User: The target is a bacterial restriction endonuclease subunit S, possibly just one domain of it.

Target sequence: MWVRLEDIFHLQAGRFISASEIYGEYKEGLYPCYGGNGLRGFVKTYNREGKFPIIGRQGALCGNINFAEGKFYSTEHAVVVETFSNTDTLWANYFLIQLNLNQYATATAQPGLAVNKINDVLIPLPH

Starting nanobody, numbered sequentially along the chain: EVQLVESGGGLVQTGGSLRLSCTASGSISSLIFMGWYRQVPGTQYELVAGIILGVFKPYEDSVKGRFTISRDNAKNTLYLQMNSLKPEDTGMYYCAGFSVSSRRMSWGQGTQVTVSS

In silico complex, binder last:
């Protein structure tokens, strides 16, 4: 039996932030900023708080999985993974790593992975 | 919703072994994740070992080579074989499983493991 990834998780991309607002090094008062290729740097604001896997969806490492904890900022190229109930998400991080999502990326000079493509990834249920 | 009941915890000396069991009230074959978590007093839960999609078995680094997770679908039972136990392995051990149909993690009540020096 097969299910789609969107049947297991809720996927939400973040919001644009200008490169000029992203600092290369941590300083007190800044938050991690996740983009298409993983951690991009640190920013003065956050748009998420909690423990979530993050799927990067642009660049050479698109399909990468990072586990974010605490307050952080996700850009439009970073997809936050939620469960549909208030459950532990660490297992989801290991689960997503096993899917090797890079295989679904576009084969271009700037690889990309659309959220609707990720949502439609088919998962065989174990027997 | 599946119910999970742990057993097999206890007091054991450093270097000893225990085998934890987690028996489910129904079929475990459709669970996309089953695993063992532990909580040392004053700390957060950590995933000790898991089975993902029935086949992939992640382990916490501190238990690799000492712990082995397995399951028996016919008995609806998940196991954790714990060898070469250390005092830092002391904690409450919980069985957990995730079902797509409920979209929720089911948890057992826990079984205490205490490793004396």
């Amino acid at each position: 039996m097969w299910v789609r990834l969107e049947d297991i998780f809720h996927l939400q991309a973040g919001r644009f932030i200008s490169a000029s607002e992203i600092y290369g090094e941590y300083k007190e008062g800044l938050y991690p900023c996740y983009g298409g290729n993983g951690l991009r740097g640190f920013v003065k604001t956050y748009n998420r708080e909690g423990k979530f896997p993050i799927i990067g969806r642009q660049g050479a490492l698109c399909g990468n999985i990072n586990f974010a904890e605490g307050k952080f900022y996700s850009t439009e190229h970073a997809v936050v993974v939620e469960t549909f109930s208030n459950t532990d998400t660490l297992w989801a991080n290991y689960f997503l790593i096993q899917l090797n999502l890079n295989q679904y990326a576009t084969a271009t000079a700037q690889p990309g992975l659309a959220v609707n493509k990720i949502n439609d990834v088919l998962i065989p249920l174990p027997h | 919703e599946v119910q999970l009941v742990e057993s097999g915890g206890g007091l054991v000396q450093t270097g000893g072994s225990l085998r934890l069991s987690c028996t489910a009230s129904g079929s475990i074959s459709s669970l996309i994740f089953m695993g063992w978590y532990r909580q040392v007093p004053g700390t957060q839960y950590e995933l000790v070992a898991g089975i993902i999609l029935g086949v992939f078995k992640p382990y916490e680094d501190s238990v690799k080579g000492r712990f082995t997770i397995s399951r028996d679908n016919a008995k609806n039972t998940l196991y954790l074989q714990m060898n070469s136990l250390k005092p830092e392995d002391t904690g409450m051990y919980y069985c957990a499983g995730f079902s797509v149909s409920s979209r929720r993690m089911s948890w057992g009540q826990g079984t205490q493991v205490t490793v004396s020096s």

Expert: All structures and binding effects here are computed predictions and should not be taken for experimental results.

User: Does Ser29Asn in the binder sacrifice binding strength?

Expert: No, predicted strength is preserved. Serine and asparagine, both small and polar, rest against the target's terminal His127 from this CDR1 position. The starting nanobody remains the best design so far.

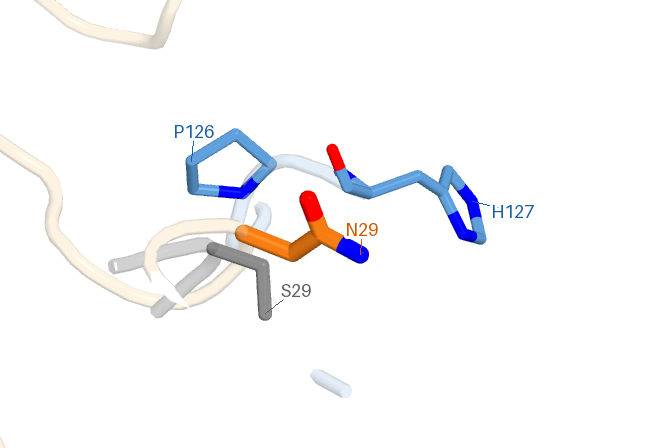
Ser29Asn beside target Pro126 and His127, with the old side chain gray, the new one orange and target residues blue. Dashes in these pictures mark polar contacts in a single prediction; a bond that most other predictions lack is treated as absent in the text.

User: What do Phe98Ile and Arg103Lys together do to the interaction?

Expert: They are predicted to loosen it, so neither is kept. In the binder's CDR3, Phe98 lies against target Ile8 and Trp91, while the smaller isoleucine reaches only Trp91. Lysine keeps arginine's hydrogen bond to the target's Asp7 backbone and its contact with Phe84. Losing the ring may leave a hydrophobic gap, but this mutant cannot separate the two replacements.

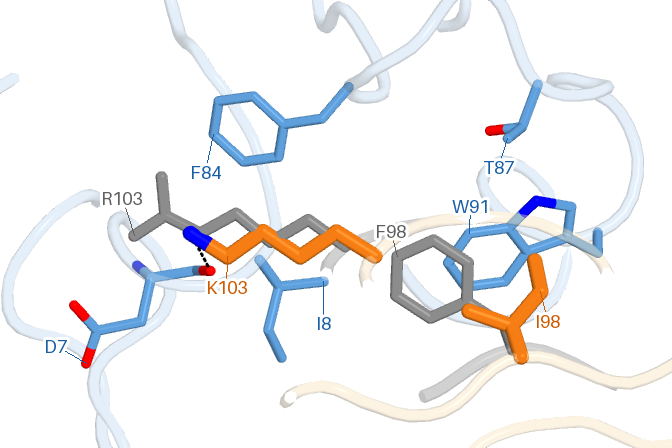
Phe98Ile and Arg103Lys with target Asp7, Ile8, Phe84 and Trp91.

User: Does the mutant with Pro58Val and Arg104Ser bind less well than the best design so far?

Expert: No, it is predicted to bind better, and both replacements carry forward. In CDR2, valine meets target Tyr94 just as proline does. In CDR3, either residue at 104 only grazes target Ser85 and Thr87. Binder Val100 even loses touch with target Ile8, so the contacts don't explain the gain.

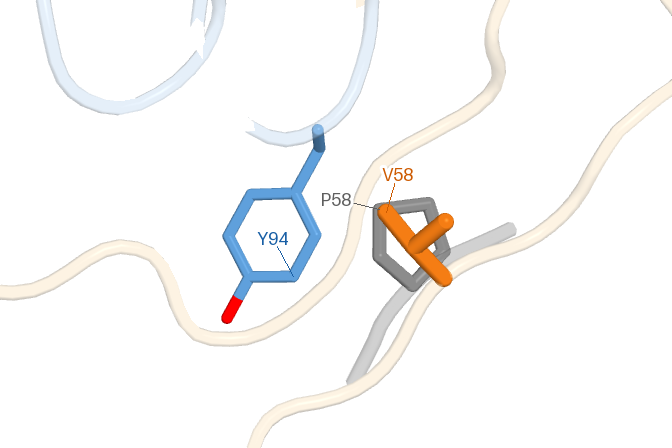
Pro58Val next to target Tyr94.

User: Is Phe33Ala likely to harm binding?

Expert: Yes, the predicted harm is severe, and phenylalanine stays. Its ring, in CDR1, sits against Trp91 on a target helix, and with alanine the nanobody cannot be reliably placed on the target. A methyl group presumably covers too little of the broad tryptophan ring.

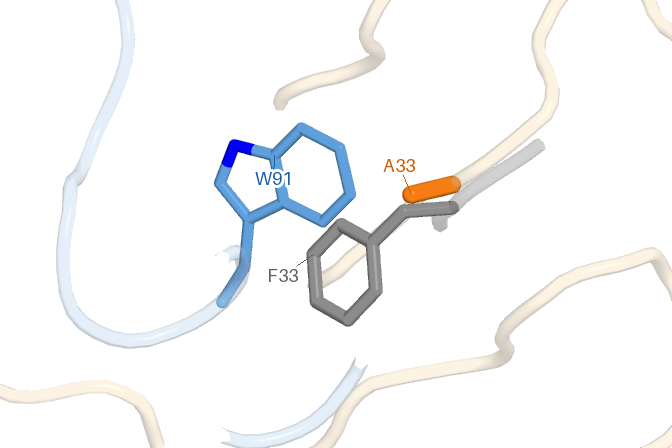
Phe33Ala next to target Trp91.

User: What is your verdict on Ser99Leu: a help, a hindrance or neither?

Expert: Neither, really, in the prediction. Its CDR3 neighbours touch the target, but position 99 makes no lasting contact as serine or leucine, so the added hydrophobic bulk seems to have nothing to cover. Serine is retained.

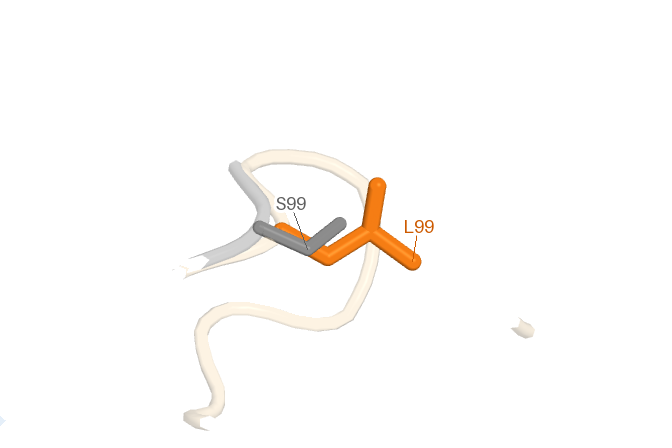
Ser99Leu, with no target residue near enough to be drawn.

User: Do Phe56Leu and Val100Ser sacrifice binding strength?

Expert: Yes, a great deal of predicted strength, and both are dropped. Position 56 in CDR2 still meets target Gln98, and position 100 in CDR3 still meets target Val3, but binder Ile32 parts from target Phe95. Both replacements shrink the nonpolar surface on offer, which could weaken the packing, though their shares of the loss are unknown.

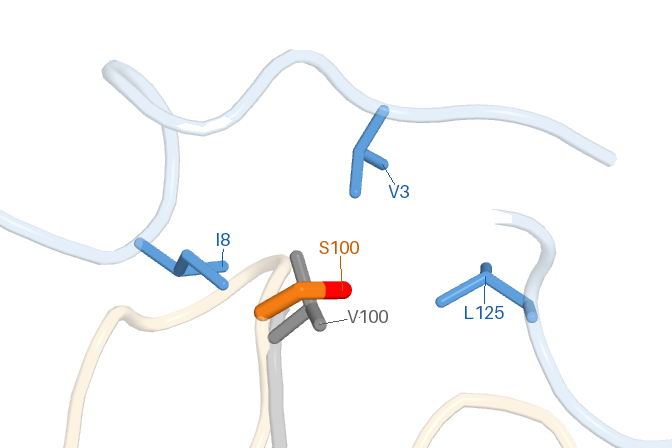
Val100Ser with target Val3, Ile8 and Leu125.

User: Say what Leu53Met does to the interaction with the target.

Expert: It tightens the modelled interaction, giving a new best design so far. From CDR2, leucine touches target Phe95 and Ile123, and methionine extends this to Leu99 and Pro124. Its longer, flexible chain probably follows this hydrophobic patch more closely. The gain comes even though binder Arg103 loses its packing on target Asp7 and its hydrogen bond to that residue's backbone.

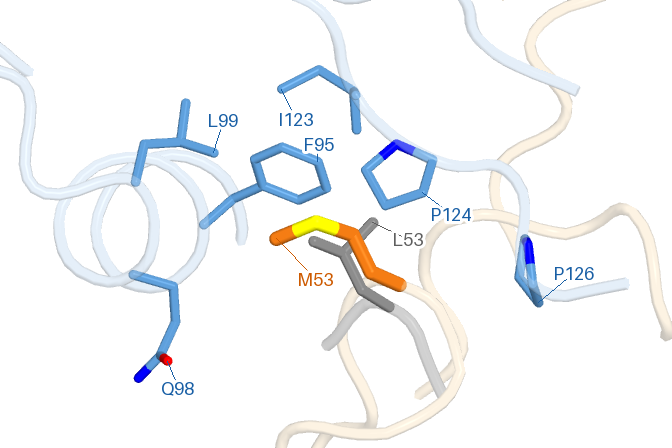
Leu53Met among target Phe95, Leu99, Ile123 and Pro124.

User: Does the mutant with Leu31Gly and Arg103Lys bind less well than the best design so far?

Expert: Yes, it is predicted to bind less well and is set aside. Position 31 in CDR1 only skims the target either way. Binder Arg103 now has a salt bridge to target Asp7, contact with Phe84 and a backbone hydrogen bond to Ser85, and lysine keeps all but the last. Among other shifts, binder Gln44 loses its hydrogen bond to target Lys51. Lysine has now appeared in two poorer mutants, but never alone, and glycine might also slacken CDR1.

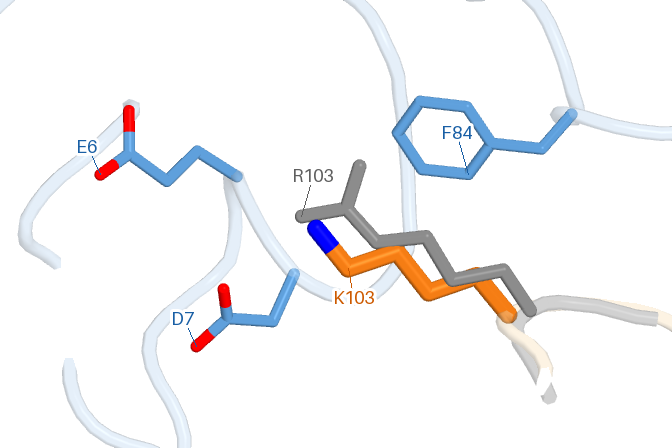
Arg103Lys with target Glu6, Asp7 and Phe84.

User: Are Ser29Asn and Arg103Phe together likely to be harmful?

Expert: Yes, they are expected to be very harmful, and neither is adopted. Binder Asn29 just brushes target Leu125. Binder Phe103 lies against target Asp7 but cannot pair with its charge, and the links to target Phe84 and Ser85 vanish. Binder Met105 also leaves target Thr87. Since Ser29Asn alone is neutral in the starting design, losing arginine is the likelier cause.

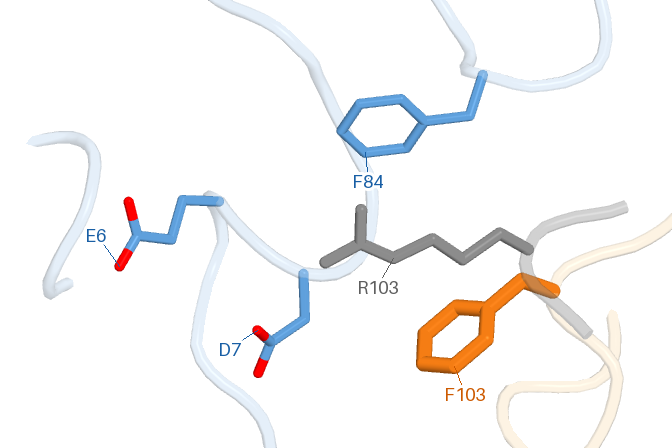
Arg103Phe with target Glu6, Asp7 and Phe84.

User: Are Ser29Gly and Phe56Val a help, a hindrance or neither?

Expert: A hindrance to predicted binding, so the pair is discarded. Binder Gly29 gains a backbone-to-backbone hydrogen bond with target His127, and binder Val56 still touches target Gln98. Valine may cover that glutamine less fully than a flat ring, or glycine may make CDR1 too mobile, but the contacts don't settle it.

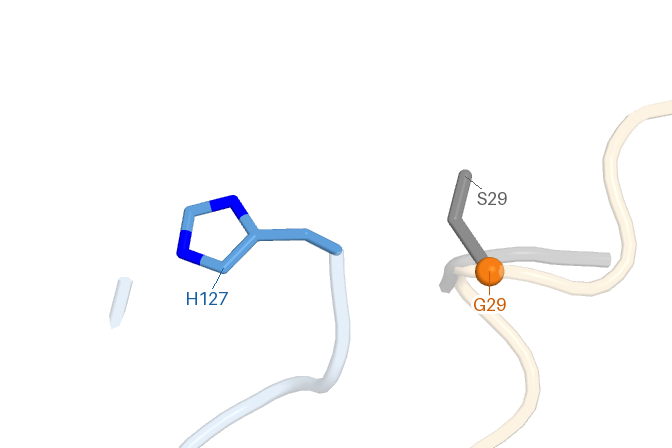
Ser29Gly beside target His127.

User: Does Ser29Gly paired with Ile32Thr sacrifice binding strength?

Expert: Yes, computed strength falls, and the best design so far stands. Binder Gly29 only grazes the target's tail. At CDR1 position 32, threonine has the same target neighbours as isoleucine: Ile8, Phe95 and Leu125. A hydroxyl plausibly suits these oily surroundings poorly, although the glycine could contribute too.

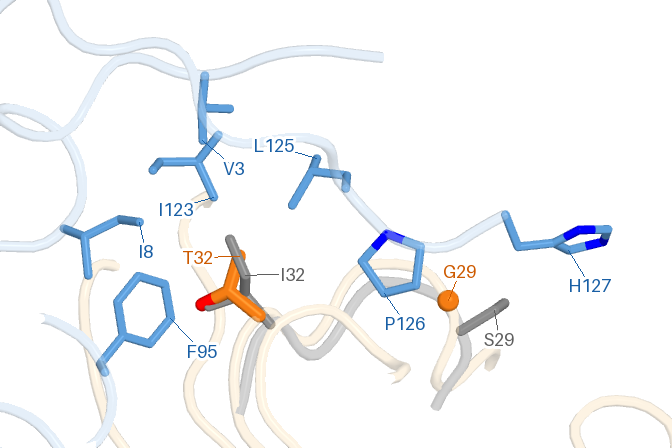
Ser29Gly and Ile32Thr with target Ile8, Phe95, Leu125 and His127.

User: What does Phe56Tyr do to the interaction?

Expert: Nothing notable; the predicted interaction holds. Either ring rests on target Gln98, suggesting that the hydroxyl is tolerated but adds little. The binder keeps Phe56.

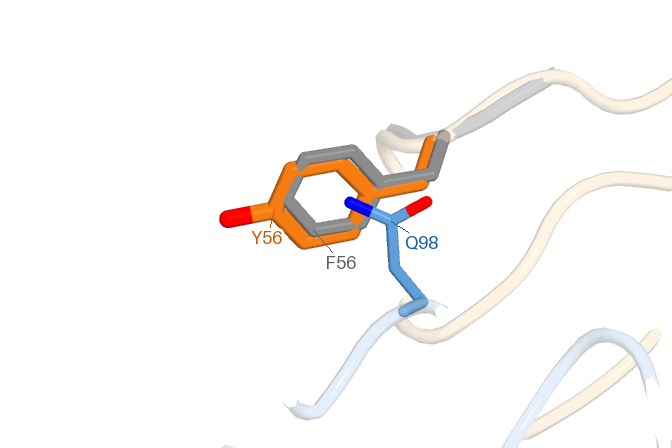
Phe56Tyr beside target Gln98.

User: Does the mutant with Ile32Leu and Met53Asn bind less well than the best design so far?

Expert: Yes, less well by prediction, and it is not carried forward. Binder Leu32 keeps isoleucine's partners and adds target Trp91. Binder Asn53, however, trades methionine's hydrophobic contacts for a hydrogen bond to the target's Pro124 backbone. CDR3 gains some packing, but its Arg103 loses the salt bridge to target Asp7 and the hydrogen bond to Ser85. A polar amide facing a nonpolar patch is a reasonable suspect, though it is not tested alone.

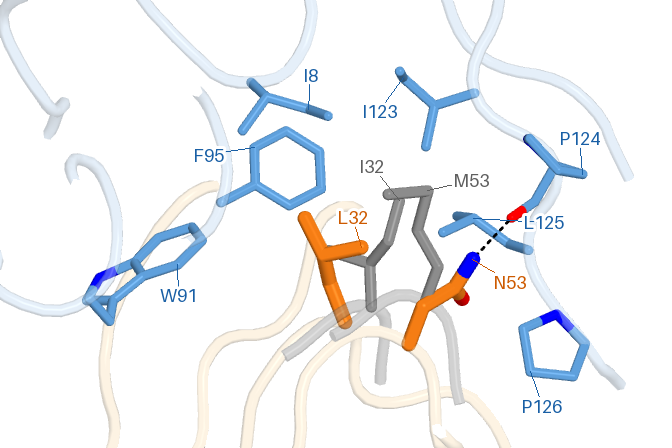
Ile32Leu and Met53Asn with target Ile8, Trp91, Phe95, Ile123 and Pro124.

User: Is Val100Leu likely to harm binding?

Expert: Yes, it is predicted to be harmful, so valine stays. Valine touches target Val3, and leucine also reaches Asp7 and Ile8. Meanwhile, binder Arg103 exchanges its salt bridge with target Asp7 for a hydrogen bond to that residue's backbone. The larger side chain may disturb the charge pair, costing more than the extra packing returns.

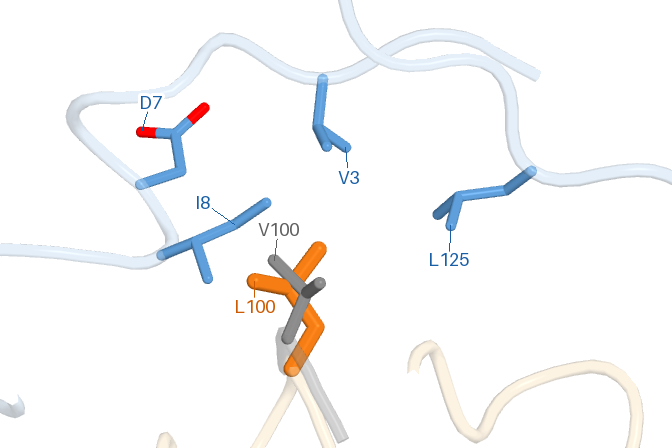
Val100Leu with target Val3, Asp7, Ile8 and Leu125.

User: What is your verdict on Ser29Asn with Leu31Phe: help, hindrance or neither?

Expert: A help to predicted binding, and this becomes the best design so far. Where binder Ser29 only brushes target Pro126, asparagine settles against both Pro126 and His127. Position 31 stays at the fringe of target Pro126 with either side chain. A snugger fit to the target's tail may be the reason, but Ser29Asn alone is neutral in the starting design, so neither replacement can take sole credit.

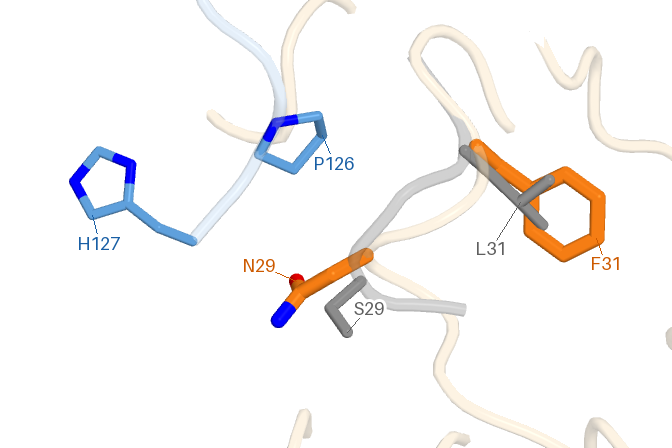
Ser29Asn and Leu31Phe beside target Pro126 and His127.

User: Does Gly54Asp sacrifice binding strength?

Expert: Yes, modelled strength drops, and glycine is retained. In CDR2, aspartate presses on target Pro126, which glycine scarcely reaches, and binder Arg71 joins it there. In CDR3, Val100 swaps target Asp7 for Leu125, and Arg103 loses its backbone hydrogen bond to target Ser85. A charge beside a nonpolar proline may be costly, or the loop may need glycine's backbone freedom.

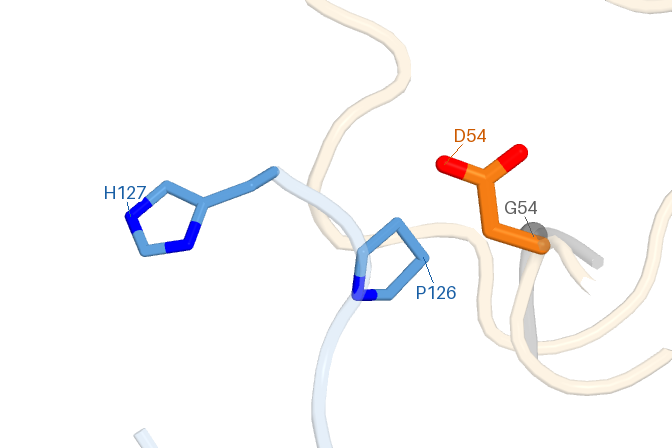
Gly54Asp beside target Pro126 and His127.

User: Say what Met53Ile and Ser104Gly do to the interaction.

Expert: They loosen it greatly in the prediction, and both are left behind. Isoleucine keeps target Phe95 and Pro124 but misses Ile123, which methionine reaches. Position 104 remains marginal, and binder Val100 loses contact with target Asp7. The shorter, branched isoleucine may fit less well, and glycine may unsettle CDR3; their effects cannot be told apart.

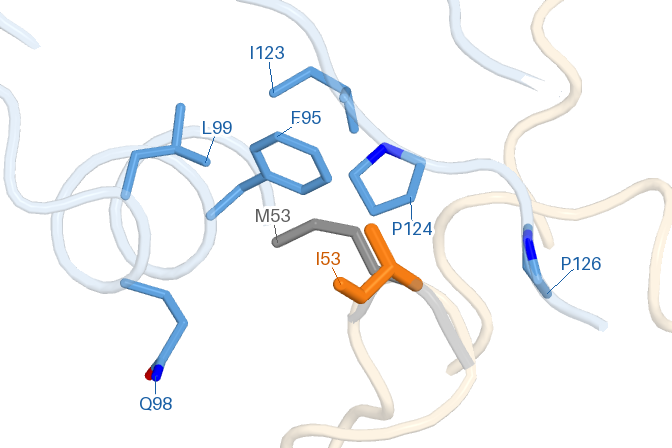
Met53Ile among target Phe95, Leu99, Ile123 and Pro124.

User: Does the mutant with Phe98Leu and Arg103Ser bind less well than the best design so far?

Expert: Yes, it is predicted to bind far less well and is rejected. Binder Phe98 otherwise covers target Ile8 and Trp91, while binder Arg103 holds target Asp7, Phe84 and Ser85. With both replaced, no trustworthy bound arrangement emerges. Removing the ring and the charge together probably leaves CDR3 too little to grip with.

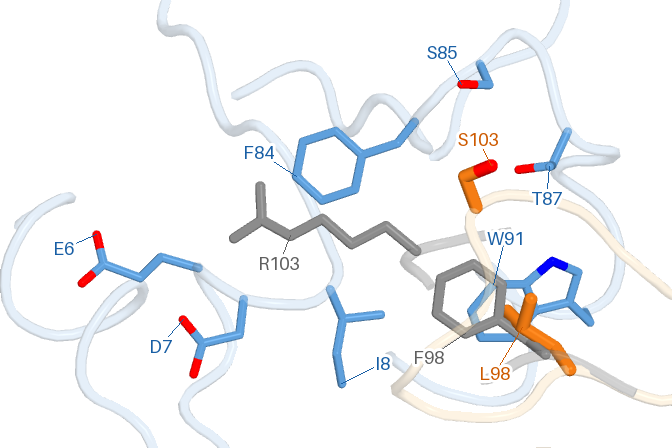
Phe98Leu and Arg103Ser with target Asp7, Ile8, Phe84, Ser85 and Trp91.

User: Which design is best overall?

Expert: The one carrying Ser29Asn, Leu31Phe, Leu53Met, Pro58Val and Arg104Ser. It is predicted to bind far better than the starting nanobody, with a confidently modelled interface.

Its sequence: EVQLVESGGGLVQTGGSLRLSCTASGSINSFIFMGWYRQVPGTQYELVAGIIMGVFKVYEDSVKGRFTISRDNAKNTLYLQMNSLKPEDTGMYYCAGFSVSSRSMSWGQGTQVTVSS

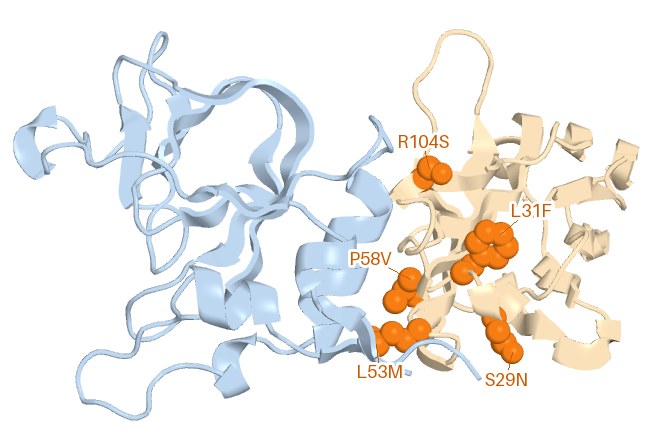
The whole final complex, with the target pale blue, the binder pale orange and side chains that differ from the start as orange spheres.

User: What does this target want from a binder?

Expert: The predictions favor hydrophobic cover for the target's helical Ile8, Trp91, Tyr94 and Phe95. The binder supplies aromatic rings at 33 and 98, supported by Ile32, Leu47, Ile52, Val58 and Met105, and a flexible Met53 that spans from target Phe95 to Ile123 and Pro124. Of these, binder Phe33 and Met53 have the clearest support, from single replacements.

Around that core, they favor arginine at 103 to pair with target Asp7, a compact valine at 100, and phenylalanine or tyrosine at 56 against target Gln98. Binder Asn29 and Phe31 do well as a pair beside the target's tail. Framework Tyr37 and Gln44, never varied, form hydrogen bonds to target Asp88 and Lys51 respectively.

The predictions argue against alanine at binder position 33, aspartate at 54 and leucine at 100. Less directly, paired replacements warn against polar residues at 32, 53 or 100, removing the rings at 56 or 98, and giving up Arg103. Extra contacts alone are a poor guide, especially when they come at the expense of that arginine's hold on the target.